Biochemist: The starting design is an 88-residue minibinder against a TF-B3 domain-containing protein from Halobacteria.

The target sequence is: MVPVADRIVLSFAPSTADGDPWSGVDTEWIVDELRGDTYQQYLRRAHGGPVAVGEEWAEFVSCGCATPQDVVLRVEHVESGTALGDTTTLDVHPRDDDEAVSQ

The binder sequence is: SSQYFIFRDGDRDVQVDSHKDKGMLAVRLGGRLMEIENAEERIEKLEDFLKENFPEEYEEALRPGTAVIEISEENMEKLIREVLGINQ

Predicted complex (target, then binder):
């Protein structure tokens, strides 16, 4: 039995980024899609099983409101387990410097 | 509502994201992301394909909007060429 993590923190970035990946890029719809219930259940099923910090997932988001976008998700933190499962909370954030939860 | 599918035949994945309400169908095949033409008709074909060949997975997908489906090589080729209309 592989222990299912309570929570996994993911960061996302564009597959190609020139300069500041968050400056000038409309990330609101991307974040909304990545945090949506359907998309996160897709991630649990697509990437279910053991995960490692630093692992990268080549994914995409689409909304019908803009051109589909390739994104790279990176596992930043895995809490209380070693595997992604159906009950794992996925916290997704635009990629920034290694600021873990502080304070 | 939106539905995400992964079709997996052992070595390949075809990732499908459909937004029926917006008439958009996005597919990643072989590392390439594409938007499918005539999406409303292709989404209907996809639903028919799922109902015929994967009825249990289709019913589960309606509820959370997602499924990972193990598929034969023959059904993968049918999915790509006939259902999604991709000629590669």
């Amino acid at each position: 039995m592989v222990p299912v993590a309570d929570r996994i923190v993911l960061s996302f970035a564009p597959s190609t980024a020139d300069g500041d990946p968050w400056s000038g890029v409309d990330t609101e719809w991307i974040v909304d899609e990545l945090r949506g219930d359907t998309y996160q259940q897709y991630l649990r099923r697509a990437h279910g099983g053991p995960v490692a910090v630093g692992e990268e997932w080549a994914e995409f988001v689409s909304c019908g409101c803009a051109t589909p976008q390739d994104v790279v998700l990176r596992v930043e933190h895995v809490e209380s387990g070693t595997a992604l499962g159906d009950t794992t909370t996925l916290d997704v954030h635009p990629r920034d410097d290694d600021e873990a939860v502080s304070q | 509502s939106s539905q995400y599918f992964i079709f997996r035949d052992g070595d390949r994945d075809v990732q499908v994201d459909s937004h029926k309400d917006k008439g958009m169908l996005a597919v990643r095949l072989g590392g390439r992301l594409m938007e499918i033409e005539n999406a409303e008709e292709r989404i209907e074909k996809l639903e028919d394909f799922l109902k015929e060949n994967f009825p249990e997975e289709y019913e589960e997908a309606l509820r959370p909007g997602t499924a990972v489906i193990e598929i034969s090589e023959e059904n993968m080729e049918k999915l790509i060429r006939e259902v999604l209309g991709i000629n590669q």

How does the binder sit?

Structural biologist: Its strands lie across two neighboring patches. Binder Y4, I6, T66 and V68 meet a helical patch around target Y42 and R45. Binder strands 2 to 4 cover the target's strands and loop from A58 to D70, with several side chains gathered around target F60. All structures and outcomes here are computed predictions about the interface, not measurements.

Biochemist: What do M24A and T66M do to the binder?

Structural biologist: M24, on strand 3, touches target S62 and G64. T66, on strand 5, nestles among target Q41, Y42 and R45. Predicted binding is greatly reduced. No reliable bound arrangement emerges, so contacts cannot tell us which mutation is responsible.

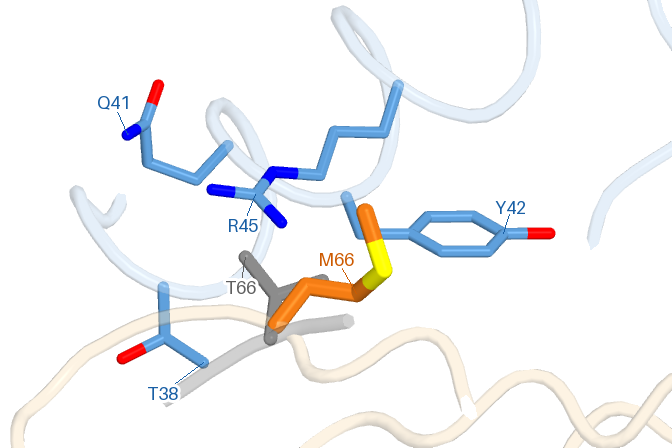
T66M is shown with the old side chain gray, the new one orange, and target T38, Q41, Y42 and R45 blue. The close-ups each come from a single predicted structure, whose polar contacts are dashed; a bond that most other predictions lack is treated as absent in the text.

Biochemist: What about Q15N with H19Y, both on strand 2?

Structural biologist: Q15 hydrogen-bonds to target Y42 and E59, and H19 to target S62. This candidate underperforms the start in silico. Its placement is uncertain, so disrupted hydrogen bonding is only a guess.

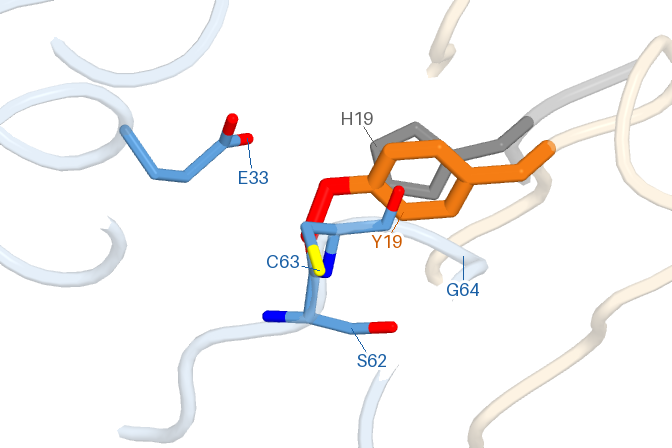
H19Y is shown beside target S62, C63 and G64.

Biochemist: And E35V with T66Y?

Structural biologist: E35, on strand 4, grazes target P68, while T66 sits against the helical patch. Predicted binding falls sharply, with no dependable placement. Threonine's site may lack room for a larger residue, but neither mutation is isolated.

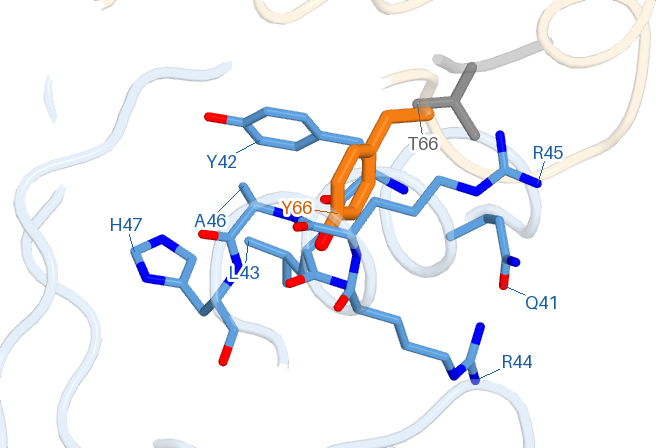
T66Y, laid onto the earlier design's pose, appears near target Q41, Y42 and R45.

Biochemist: How do D17Q and P64D fare?

Structural biologist: D17, on strand 2, touches target F60 and hydrogen-bonds to S62. The backbone of P64, in helix 2, bonds to target T38. Predicted binding is greatly improved, making this the incumbent, the design that subsequent mutations build on. Q17 adds hydrogen bonds to the target backbone at F60 and S62, and D64 forms a salt bridge with target R45. Longer reach and charge pairing may both contribute.

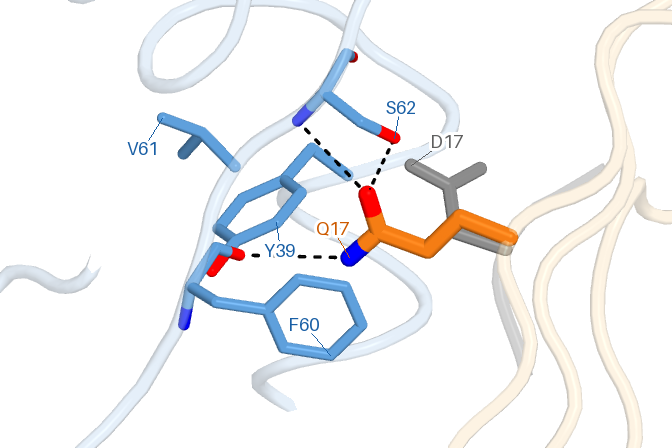
D17Q is shown with target Y39, F60, V61 and S62.

Biochemist: What happens with H19L and V68R?

Structural biologist: H19 bonds to both the backbone and side chain of target S62, and V68, on strand 5, rests against target R45. The candidate underperforms badly in silico. Leucine keeps contact but cannot make those bonds, and R68 scarcely reaches target R45, possibly because like charges repel.

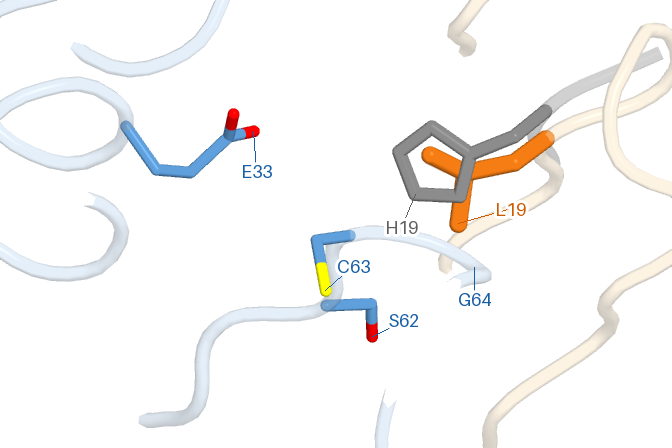
H19L appears alongside target S62, C63 and G64.

Biochemist: And Y4H with H19W?

Structural biologist: Y4, on strand 1, lies against target T38, Y39 and Y42 and bonds to E33, while H19 holds target S62. Predicted binding is much reduced. H4 loses target E33 and T38, and W19 covers the loop without histidine's hydrogen bonds. Either loss could matter.

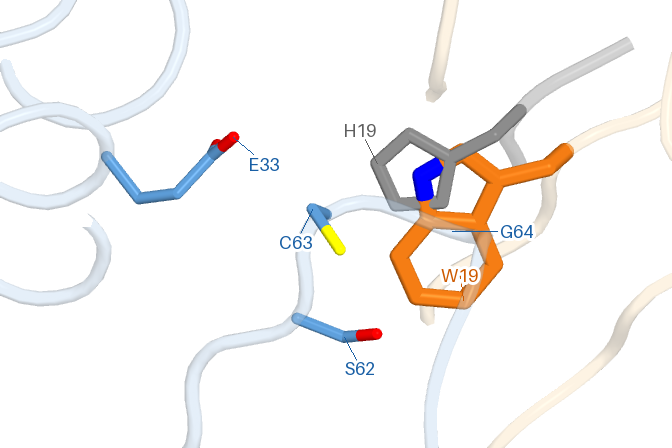
H19W is drawn near target S62, C63 and G64.

Biochemist: What of Q15D with A26V?

Structural biologist: Q15 links target Y42 and E59, and A26, on strand 3, touches target F60 and P68. Predicted binding is reduced. V26 adds contact with target S62, but D15 loses both hydrogen bonds. A shorter, negative side chain probably sits poorly near target E59, though valine may share the blame.

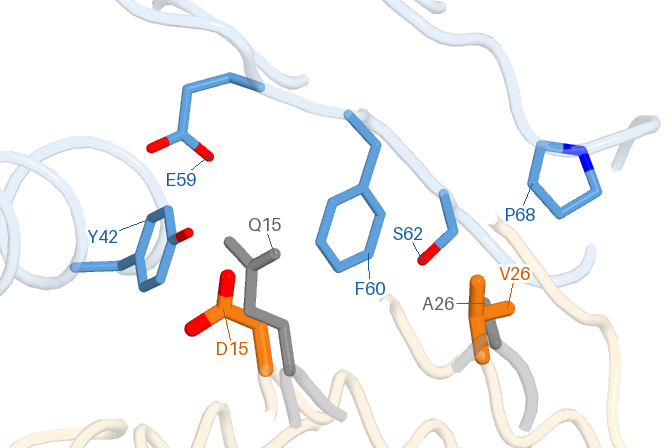
A26V and Q15D are shown with target Y42, E59, F60, S62 and P68.

Biochemist: What does Q17Y do alone?

Structural biologist: Q17 hydrogen-bonds to target F60 and S62. Predicted binding is essentially unchanged, so the incumbent stays. Tyrosine lies against target F60, S62 and C63 and bonds to the C63 backbone, while binder H19 loses its bonds to target S62. The new contacts seem to offset the lost ones.

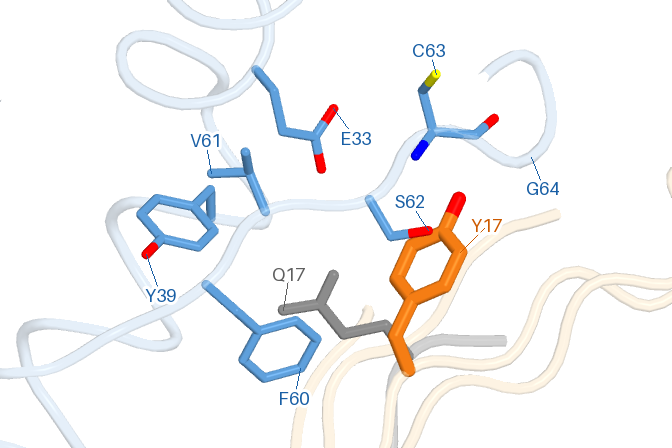
Q17Y appears with target F60, S62 and C63.

Biochemist: And Y4I alone?

Structural biologist: Y4 contacts target T38, Y39 and Y42 and bonds to E33. The candidate outperforms the incumbent in silico and replaces it. Isoleucine keeps those three neighbors without the hydrogen bond, and binder R28 regains a bond to the target's E59 backbone. Compact hydrophobic packing may suit this spot better than a polar tip.

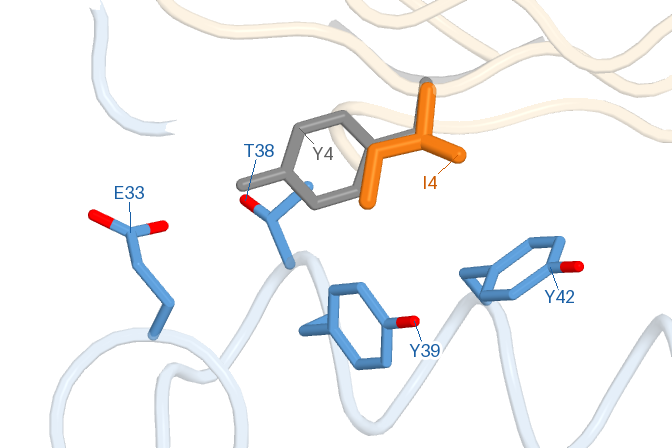
Y4I is shown among target E33, T38, Y39 and Y42.

Biochemist: How about V27I with R28Y, on strand 3?

Structural biologist: V27 only brushes target F60. R28 bonds to the target backbone at A58 and E59 and forms a salt bridge with D70. Predicted binding drops steeply. I27 remains peripheral, while Y28 hydrogen-bonds to target D70 but loses the charge pairing and backbone bonds, the likelier cause.

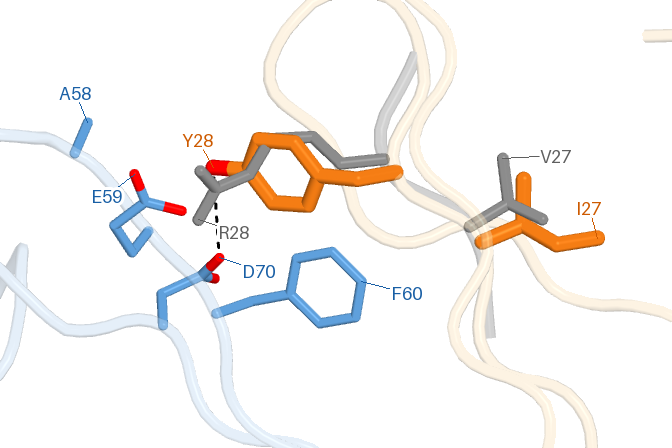
R28Y and V27I are drawn with target A58, E59, F60 and D70.

Biochemist: What if Q17Y comes with L33I?

Structural biologist: Q17 holds the target backbone, and L33, on strand 4, contacts target F60, P68, Q69 and D70. This pair underperforms in silico. I33 keeps the same partners and Y17 reaches target E33, but binder A26 loses target F60, and binder H19 loses a backbone bond. Isoleucine's branching might shift the fit, though its effect is not isolated.

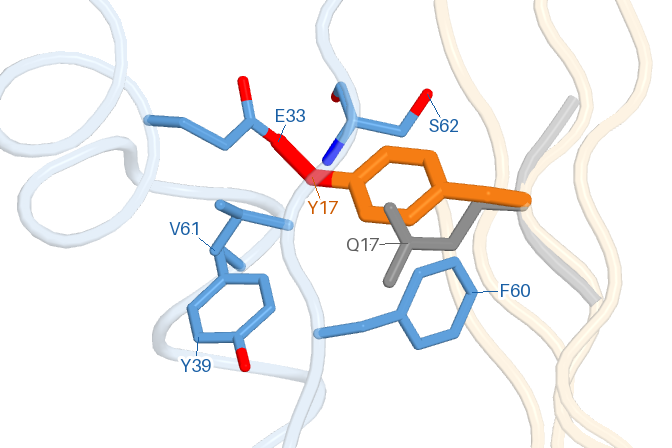
Q17Y is shown near target E33, Y39, F60 and S62.

Biochemist: And E35F?

Structural biologist: E35 now rests on target P68. Predicted binding is greatly reduced. Phenylalanine adds contact with target T67, while binder M24 loses target P68. The ring may crowd the loop, but these modest changes hardly explain so large an effect.

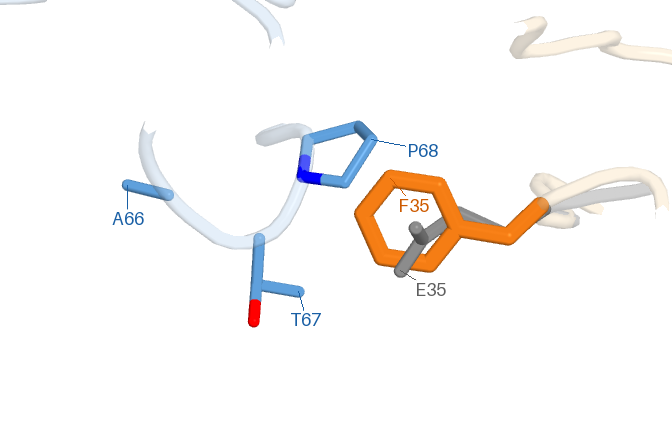
E35F appears beside target A66, T67 and P68.

Biochemist: What does Q15F do?

Structural biologist: Q15 touches target Y42 and F60 and bonds to Y42 and E59. In silico, the candidate underperforms by a wide margin. Phenylalanine still touches both rings but makes neither hydrogen bond, suggesting that packing cannot replace the amide here.

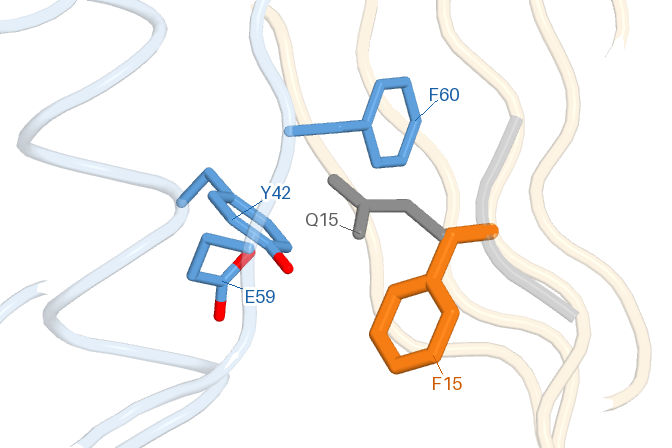
Q15F is shown with target Y42, E59 and F60.

Biochemist: What about I6R with E60D?

Structural biologist: I6, on strand 1, touches target Y42, and binder E60, in helix 2, forms a salt bridge with target R45. Predicted binding is improved, and both mutations enter the incumbent. R6 hydrogen-bonds to target Y42 and pairs with E59, whereas D60 loses the salt bridge. Arginine looks the likelier contributor, but no candidate separates them.

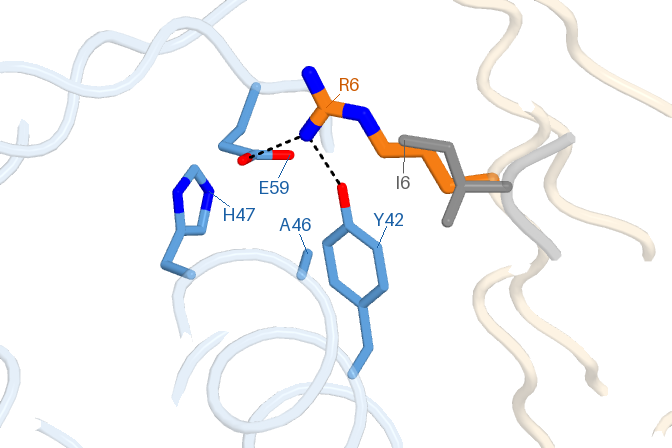
I6R is drawn among target Y42, A46, H47 and E59.

Biochemist: And Q17S with D64P?

Structural biologist: Q17 bonds to the target backbone, and D64 pairs with target R45. Predicted binding is reduced. Serine keeps a bond to the target's S62 side chain but seems too short to reach the backbone. Proline recovers target T38 while giving up the salt bridge. Both losses plausibly count.

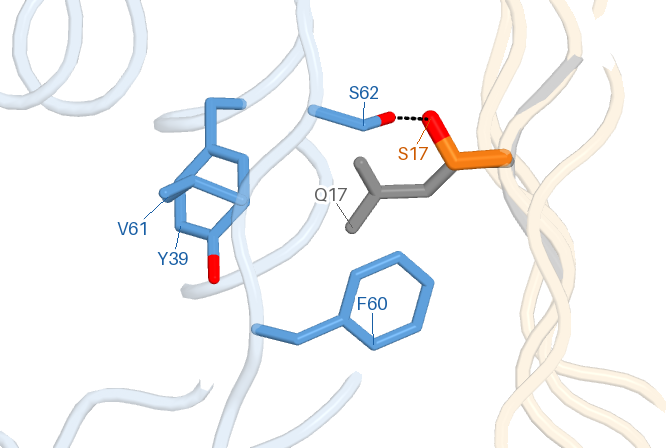
Q17S appears with target Y39, F60, V61 and S62.

Biochemist: How does Q17Y fare with H19S?

Structural biologist: Both original residues hydrogen-bond to target S62. The candidate underperforms in silico. Y17 bonds to target E33 and lies along Y39 and F60, while S19 makes no lasting contact. Since Q17Y alone is neutral in an earlier incumbent, losing histidine is the more probable cause.

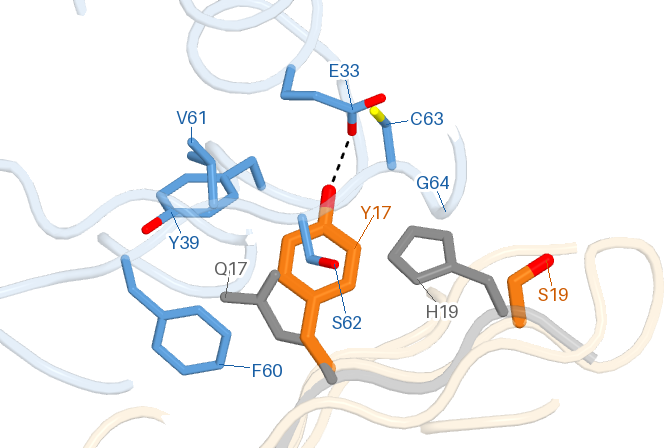
Q17Y and H19S are shown near target E33, Y39, F60, S62 and C63.

Biochemist: What happens with L33F and D60Y?

Structural biologist: L33 spans target F60 and P68 through D70, while D60 hardly meets target R45. Predicted binding is reduced. Y60 stays marginal, F33 retains only target P68, and binder R28 loses target A58. The ring probably fits leucine's niche poorly.

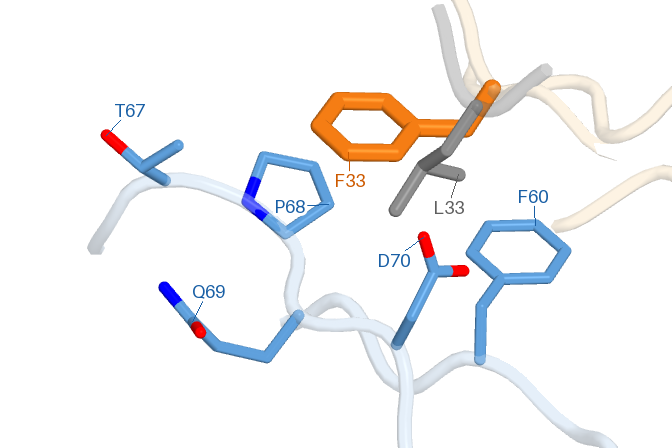
L33F is drawn with target F60, P68, Q69 and D70.

Biochemist: And I4Y with A26Y?

Structural biologist: I4 touches target T38, Y39 and Y42, and A26 touches target F60 and P68. Predicted binding is about unchanged, so the incumbent stands. Y4 regains its bond to target E33 and Y26 adds target S62 and G64, while binder R28 loses target A58. Gains and losses may cancel.

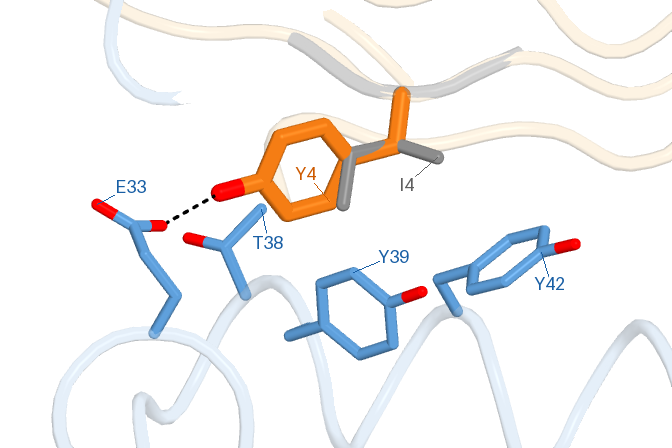
I4Y appears among target E33, T38, Y39 and Y42.

Biochemist: Which design is best overall?

Structural biologist: The one carrying Y4I, I6R, D17Q, E60D and P64D. It far outperforms the start in silico, and its interface is predicted with confidence.

Its sequence is: SSQIFRFRDGDRDVQVQSHKDKGMLAVRLGGRLMEIENAEERIEKLEDFLKENFPEEYEDALRDGTAVIEISEENMEKLIREVLGINQ

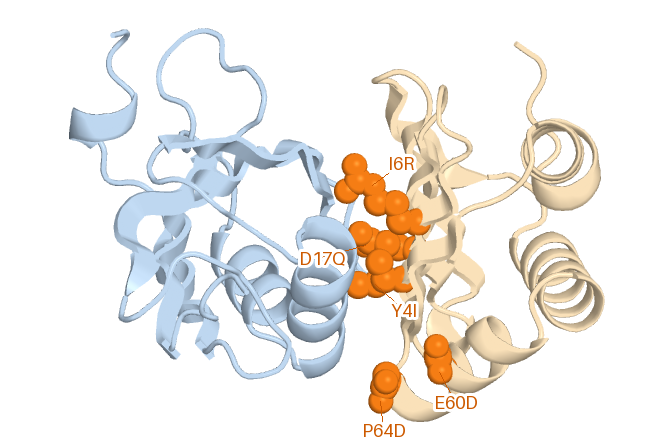
The whole final complex shows the target in pale blue and the binder in pale orange, with side chains that differ from the start as orange spheres.

Biochemist: So what does this target want from a binder?

Structural biologist: The predictions favor well-placed polar groups around a packed target F60. On the binder, that means Q15 bonding to target Y42, Q17 and H19 reaching the target backbone around S62, and leucine at 33. They also favor complementary charges, with binder R6, R28 and D64 facing target E59, D70 and R45 respectively. Against the helical patch, compact binder residues I4, T66 and V68 fare best.

Tyrosine can be tolerated at binder positions 17 and 26, depending on the accompanying mutations. The clearest thing to avoid is phenylalanine at 15 or 35. With less certainty, because the mutations come in pairs, the predictions also argue against shortening Q15, replacing H19, R28 or L33, enlarging T66, or putting a positive charge at binder position 68, beside target R45.